Q: The target is phosphoribosylanthranilate isomerase from Lactobacillales: MNEHLHKEFLKIVSEMNKLNIIPLLLGSFGLEKVTNKSWQASDIDIYLIDEEVLNNQYEDIQKILIDRNYVKSLDSYRTYVKDNVEVEYKSFFEFQKFVKIDKEKLNLIRKEGVQYYLPTLEQFIEIYSSSVRDPKRKGKKQKDAKKLKYLKEM

The starting design is a 65-residue minibinder: MNVEKYSLDELMKGLYIVKKYSKGDPEFNKILSEFLKLPIGTRKQSQDFIRKHYDKFIKYLEAAQ

Predicted starting complex, target first:
Amino acid sequence: MNEHLHKEFLKIVSEMNKLNIIPLLLGSFGLEKVTNKSWQASDIDIYLIDEEVLNNQYEDIQKILIDRNYVKSLDSYRTYVKDNVEVEYKSFFEFQKFVKIDKEKLNLIRKEGVQYYLPTLEQFIEIYSSSVRDPKRKGKKQKDAKKLKYLKEM
Amino acid sequence: MNVEKYSLDELMKGLYIVKKYSKGDPEFNKILSEFLKLPIGTRKQSQDFIRKHYDKFIKYLEAAQ
Repeated sequence: MNEHLHKEFLKIVSEMNKLNIIPLLLGSFGLEKVTNKSWQASDIDIYLIDEEVLNNQYEDIQKILIDRNYVKSLDSYRTYVKDNVEVEYKSFFEFQKFVKIDKEKLNLIRKEGVQYYLPTLEQFIEIYSSSVRDPKRKGKKQKDAKKLKYLKEM
Repeated sequence: MNVEKYSLDELMKGLYIVKKYSKGDPEFNKILSEFLKLPIGTRKQSQDFIRKHYDKFIKYLEAAQ
């Protein structure tokens, strides 16, 4: 697990928690935490479960990232970059159109002074199964198929 | 287009779509890029930008469909 990525994640989540936001961590970094295996994660993919956060606290989230010296990407919507760390924040509601994830089954993690959600192993299987079948994800099918195979063989 | 009814999130989504489809218009693409460099983008700033550049914004938003 990348210690620099982990420290950045904890700092961002700590600031979100001060605003009463408990984010969901997905992507390969979330998978690393669930599997205790490196997937060479370089990005932090944070999902906002409550849509009112995007509608009413969008500027607050921007400020968290700007105050930590992240720079807004000019090429990718909702994306911020510092050094080699890329942070993207996304809508859980929009993600549910891709794959249905029961938020009541998410694991709440209380560790290292912060709170965040992780999917269960089964929910990650559902996520990567949907990704492999999605024709719009051509460039990531091989990576996601490897992750799915690993998860099913656990 | 009624920019008053869109959230900041929706306005930013539109601006990034327009940036992608305006790459063949380098003077406008530069203007939009400078706007997007503002560290804290506000809803009012985004609405004002779209109003000021409405014809270009709509042109490239429609080209994305």

Where does it sit?

A: Its first helix lies against target Tyr58 and the loop from Lys72 to Arg78. Its second helix ends beside that loop, and the following binder loop meets the target helix bearing Gln62, Lys63 and Ile66. All structures and outcomes here are computational predictions, not measurements.

Q: Is D9I/M12V/T42H predicted to strengthen or weaken binding?

A: To weaken it greatly. Binder Asp9 starts with a salt bridge to target Arg78, which isoleucine cannot make, and binder Met12 rests on target Tyr58. The variant has no reliable pose, so blaming either substitution is inference.

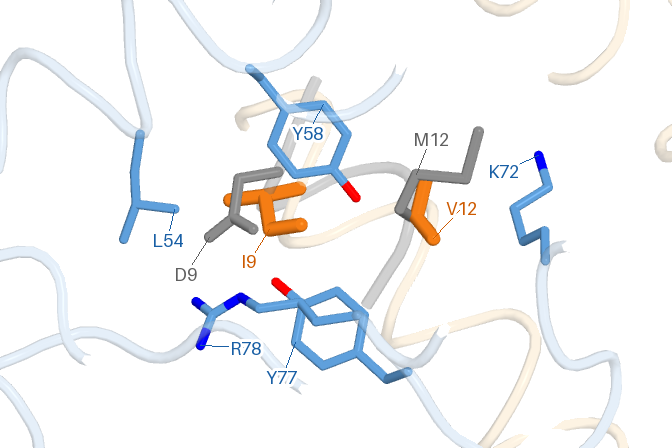
D9I/M12V overlaid on the earlier pose near target Tyr58 and Arg78, with old side chains gray, new ones orange and target residues blue. Throughout, dashed lines are the polar contacts of just the one model drawn; only those that persist from model to model count as bonds in the text.

Q: Does L8Y/K19Q/G41I outperform the starting design?

A: No, it is predicted to underperform. Its placement is uncertain, but glutamine cannot keep binder Lys19's salt bridge to target Asp75, and tyrosine may crowd target Tyr58 and Glu59, where binder Leu8 sits.

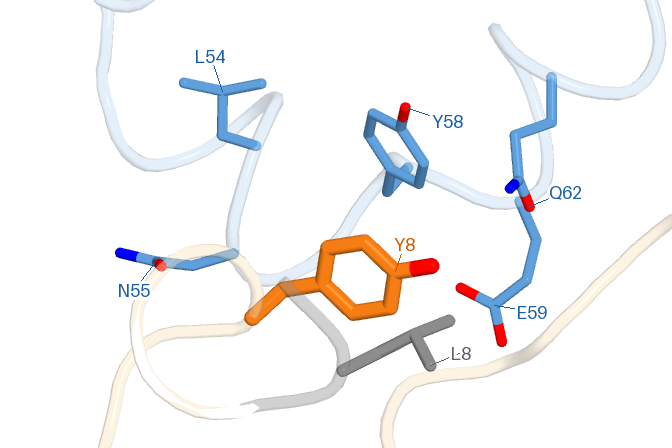
L8Y beside target Tyr58 and Glu59.

Q: Which direction does binding move with L8F/Y16N/G41N?

A: Downward, in the prediction. Binder Tyr16 lies along target residues 73 to 77 and hydrogen-bonds to the Ser73 backbone there. Asparagine would cover less of that loop, though no dependable pose confirms this.

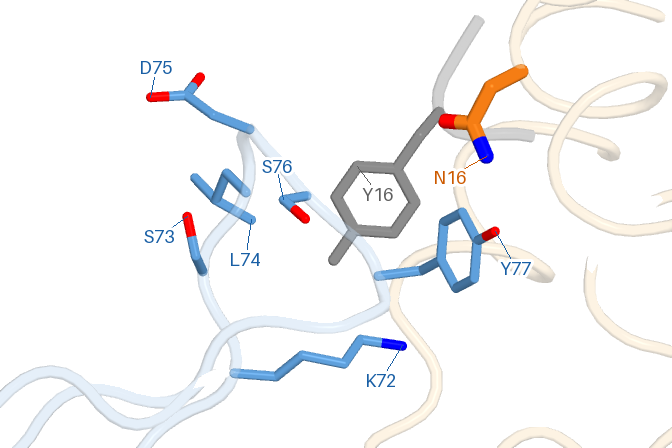
Y16N at the target loop from Lys72 to Tyr77.

Q: Does Y16A/L36F raise, lower or preserve binding?

A: It sharply lowers predicted binding. The variant cannot be placed with confidence. Losing the binder's Tyr16 ring seems the likelier cause, since binder Leu36 holds target Lys72 through its backbone.

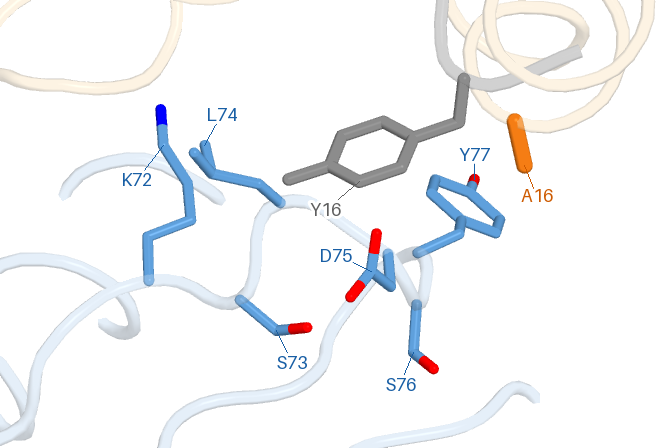
Y16A overlaid on the earlier pose, near target Ser73 to Tyr77.

Q: Is L8A/E10Q likely to hurt the interaction?

A: No, it is predicted to help greatly, and it becomes the incumbent, the design that further substitutions build on. Binder Leu8 presses against target Tyr58 and Glu59, whereas alanine only grazes Glu59, and binder Ile40 now packs there. Less bulk may let the binder settle better. Binder position 10 makes no lasting contact either way, though its contribution cannot be separated.

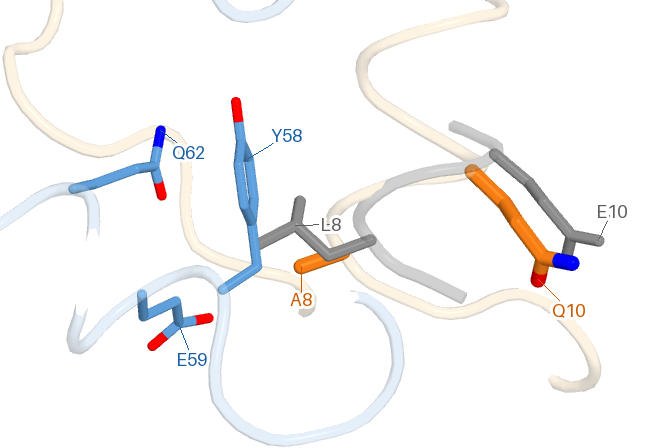
L8A/E10Q with target Tyr58, Glu59 and Gln62.

Q: Is Y16A/I40V good or bad for binding?

A: Bad; predicted binding drops steeply. No trustworthy pose emerges, but both substitutions trim contacting side chains: binder Tyr16 on the target loop, and binder Ile40 on target Glu59, Gln62 and Lys63.

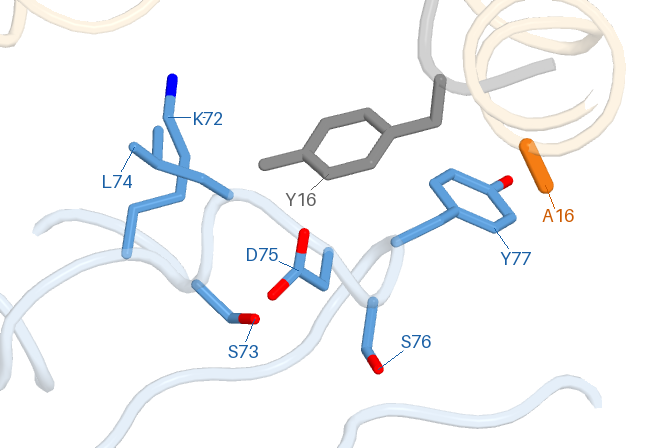
Y16A superimposed on the earlier pose, beside target Lys72 to Tyr77.

Q: Should K19Y/L36S strengthen or weaken binding?

A: It is expected to weaken it considerably. Tyrosine removes the charge that pairs with target Asp75, and serine may support the binder's second helix less well than leucine. Without a reliable pose, both explanations are tentative.

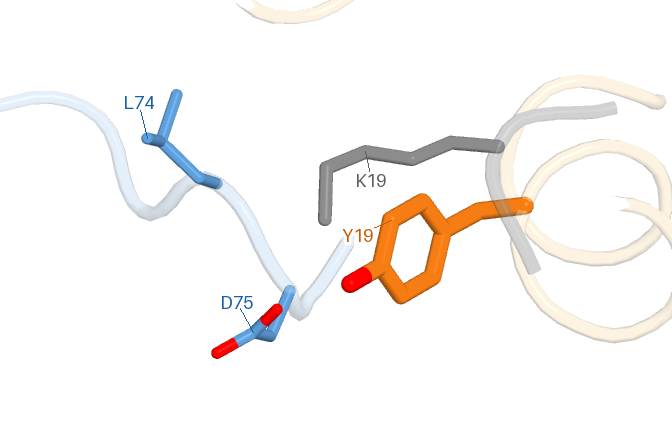
K19Y overlaid on the earlier pose, beside target Leu74 and Asp75.

Q: Does S33T/G41L outperform the incumbent?

A: Yes, it is predicted to, and both substitutions carry forward. Binder Thr33 only brushes target Leu74, as serine does. Binder Gly41 grazes target Lys72, while leucine also reaches toward target Glu59 and Gln62. Binder Met12 gains packing against target Tyr77. These small changes do not clearly explain the gain.

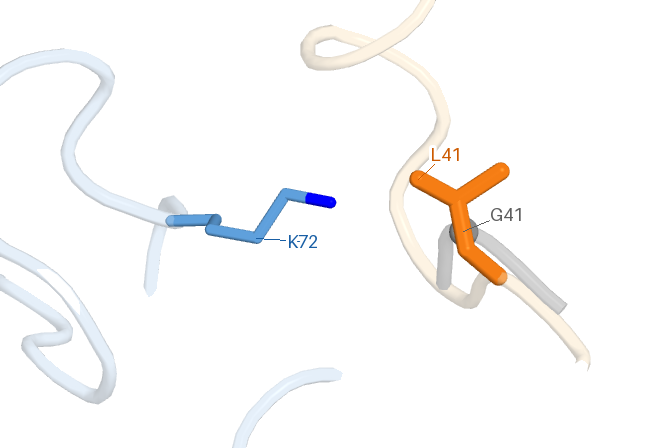
G41L near target Lys72.

Q: Which way does binding go with K13R/L36F/T42V?

A: Far downward, as modelled. In the incumbent, binder Lys13 lies against target Tyr77, binder Thr42 against target Glu59, and binder Leu36's backbone bonds to target Lys72. The variant's placement is uncertain, leaving the cause unresolved.

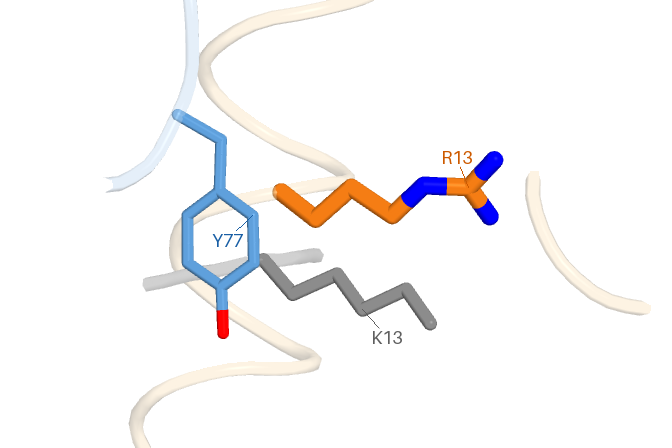
K13R overlaid on the earlier pose, beside target Tyr77.

Q: Does Y16R/L36V/L38E raise, lower or preserve binding?

A: It lowers computed binding substantially. The binder loses its Tyr16 ring, and both leucines whose backbones hydrogen-bond to target Lys72 change. Their replacements might distort that stretch, but there is no firm pose to show it.

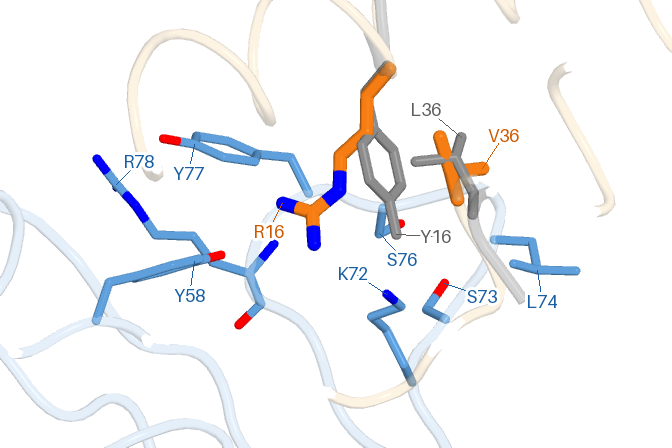
Y16R/L36V overlaid on the earlier pose, near target Lys72, Leu74 and Tyr77.

Q: Is D9Y/R43K/S46M likely to hurt?

A: No, it is predicted to help a great deal, and it becomes the incumbent. Binder position 9 gives up its salt bridge to target Arg78. As tyrosine, it keeps packing against target Leu54, Tyr58 and Tyr77, reaches target Lys90 and Ser91, and adds hydrogen bonds to the target backbone at Leu54 and Tyr89. A ring tipped with a hydroxyl plausibly suits this partly nonpolar, partly polar patch.

Binder Lys43 hydrogen-bonds to target Asn55, whereas arginine only skims target Glu59. Binder position 46 still makes no steady contact. The gain comes despite binder Lys19 losing its salt bridge to target Asp75.

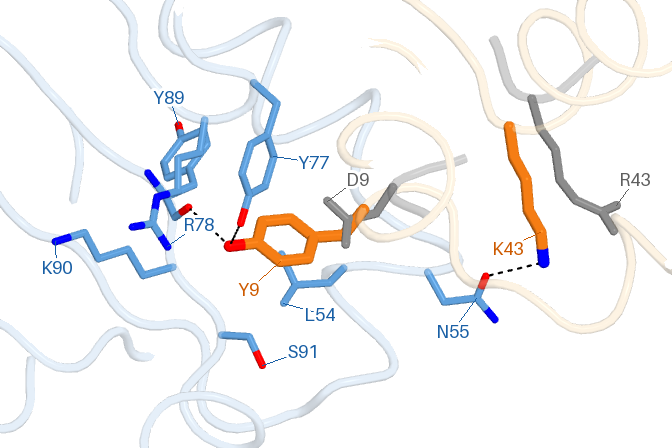
D9Y/R43K with target Leu54, Asn55, Tyr77 and Tyr89 to Ser91.

Q: Is Y9D/K37S good or bad for binding?

A: Bad; predicted affinity falls. Binder Asp9 regains the salt bridge to target Arg78, but loses the target strand at residues 89 to 91 and sits near the like charge of target Glu94. Binder Ser37 also loses most of lysine's contact with target Leu74.

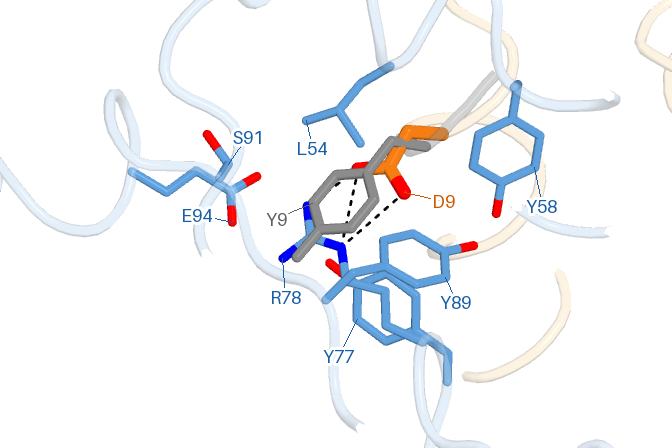
Y9D among target Arg78, Tyr89, Ser91 and Glu94.

Q: Is A8F/Y9M/M12V predicted to strengthen or weaken binding?

A: To weaken it markedly. Binder Met9 still packs against target Leu54, Tyr58 and Tyr77, but lacks tyrosine's hydrogen bonds and strand contacts, suggesting that nonpolar packing alone falls short. Binder Val12 no longer reaches target Tyr58, and binder positions 7, 8 and 43 all lose their hold on target Asn55.

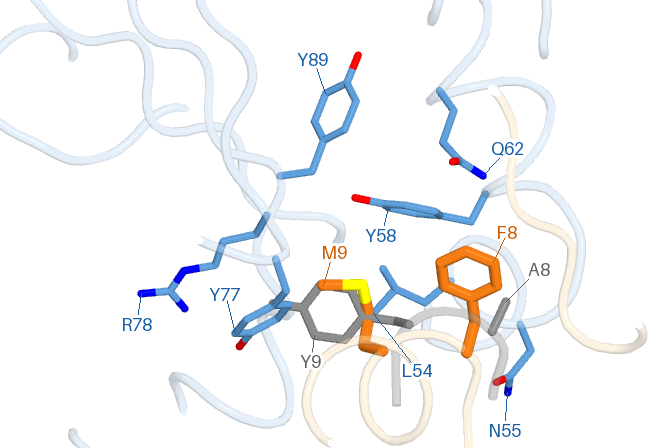
A8F/Y9M near target Leu54, Asn55, Tyr58 and Tyr77.

Q: Does P39F/I40Y beat the incumbent?

A: No, it is predicted to fall far behind. Binder Phe39 contacts target Ile66, as proline does. Binder Tyr40 gains a hydrogen bond to target Asp67 but loses isoleucine's packing against target Glu59 and Gln62. Binder Tyr9 also loses two hydrogen bonds, so the larger rings may shift the whole binder.

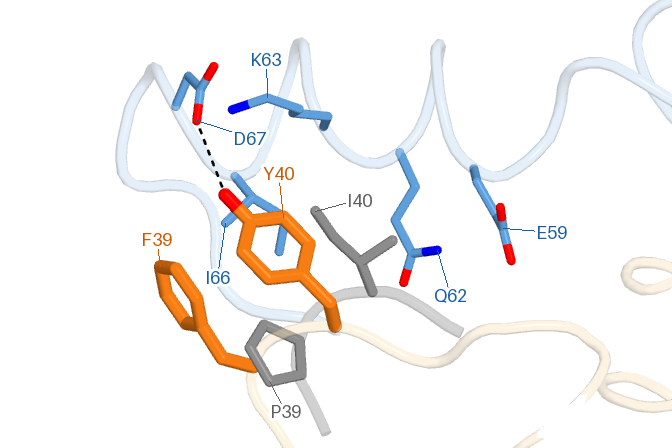
P39F/I40Y beside target Glu59, Gln62, Ile66 and Asp67.

Q: Where does binding move with A8L/Y9D?

A: Steeply downward, by prediction. Binder Asp9 again trades the strand contacts for target Arg78. Binder positions 8 and 43 lose target Asn55, and binder Ile40 loses target Glu59 and Ile66. The drop exceeds that for Y9D/K37S, suggesting that leucine carries its own cost.

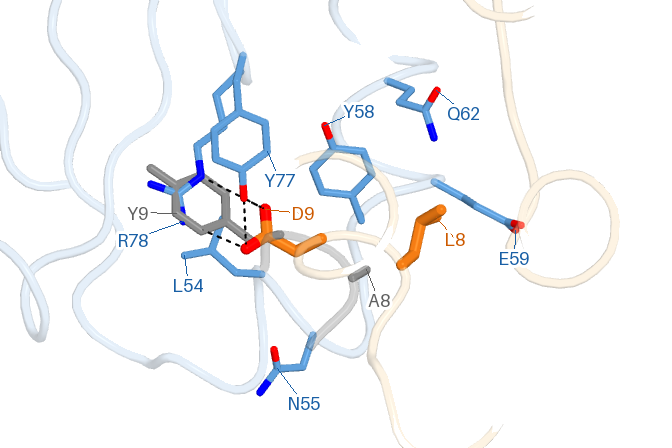
A8L/Y9D with target Asn55, Tyr58 and Arg78.

Q: Does A8I/L41R raise, lower or preserve binding?

A: It greatly lowers modelled binding. Binder Ile8 contacts target Tyr58 and Glu59 instead of Asn55 and Tyr58, and binder position 41 loses its backbone hydrogen bond to target Gln62. Binder Tyr9 loses hydrogen bonds to target Leu54 and Tyr77, perhaps displaced by its bulkier neighbor.

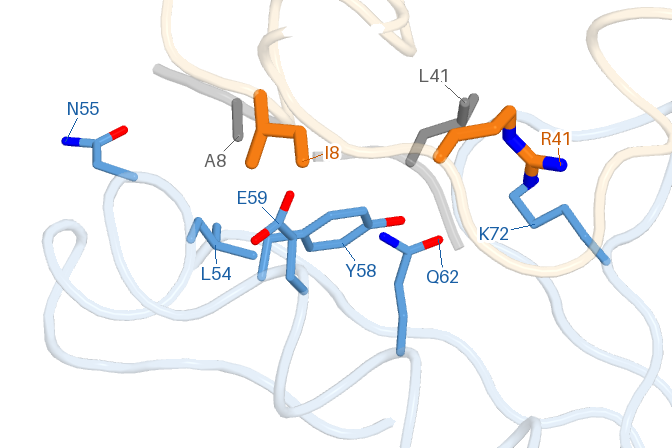
A8I/L41R near target Asn55, Tyr58, Glu59 and Gln62.

Q: Which design ranks highest overall?

A: The one carrying L8A/D9Y/E10Q/S33T/G41L/R43K/S46M, which has a confidently modelled interface and is predicted to bind far better than the start: MNVEKYSAYQLMKGLYIVKKYSKGDPEFNKILTEFLKLPILTKKQMQDFIRKHYDKFIKYLEAAQ

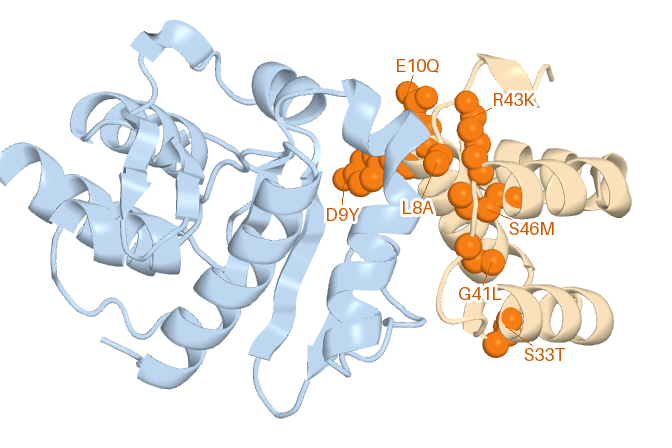
The final complex, with the target pale blue, the binder pale orange and side chains that differ from the start as orange spheres.

Q: What does this target want from a binder?

A: On the binder's first helix, the predictions favor a small Ala8 against target Asn55 and Tyr58, a tyrosine at 9 that both packs and hydrogen-bonds as far as the target strand, a long methionine at 12 spanning target Tyr58 and Tyr77, and a tyrosine at 16 along the target loop.

Farther along the binder, they favor Leu36 and Leu38 presenting their backbones to target Lys72, nonpolar Pro39, Ile40 and Leu41 in the binder loop facing the target helix, and a lysine at 43 reaching target Asn55.

They disfavor bulk at binder position 8, aspartate at 9, a shorter side chain at 12, losing the ring at 16, and aromatic rings at 39 and 40 together. Every design changes several residues, so each single-position preference remains an inference.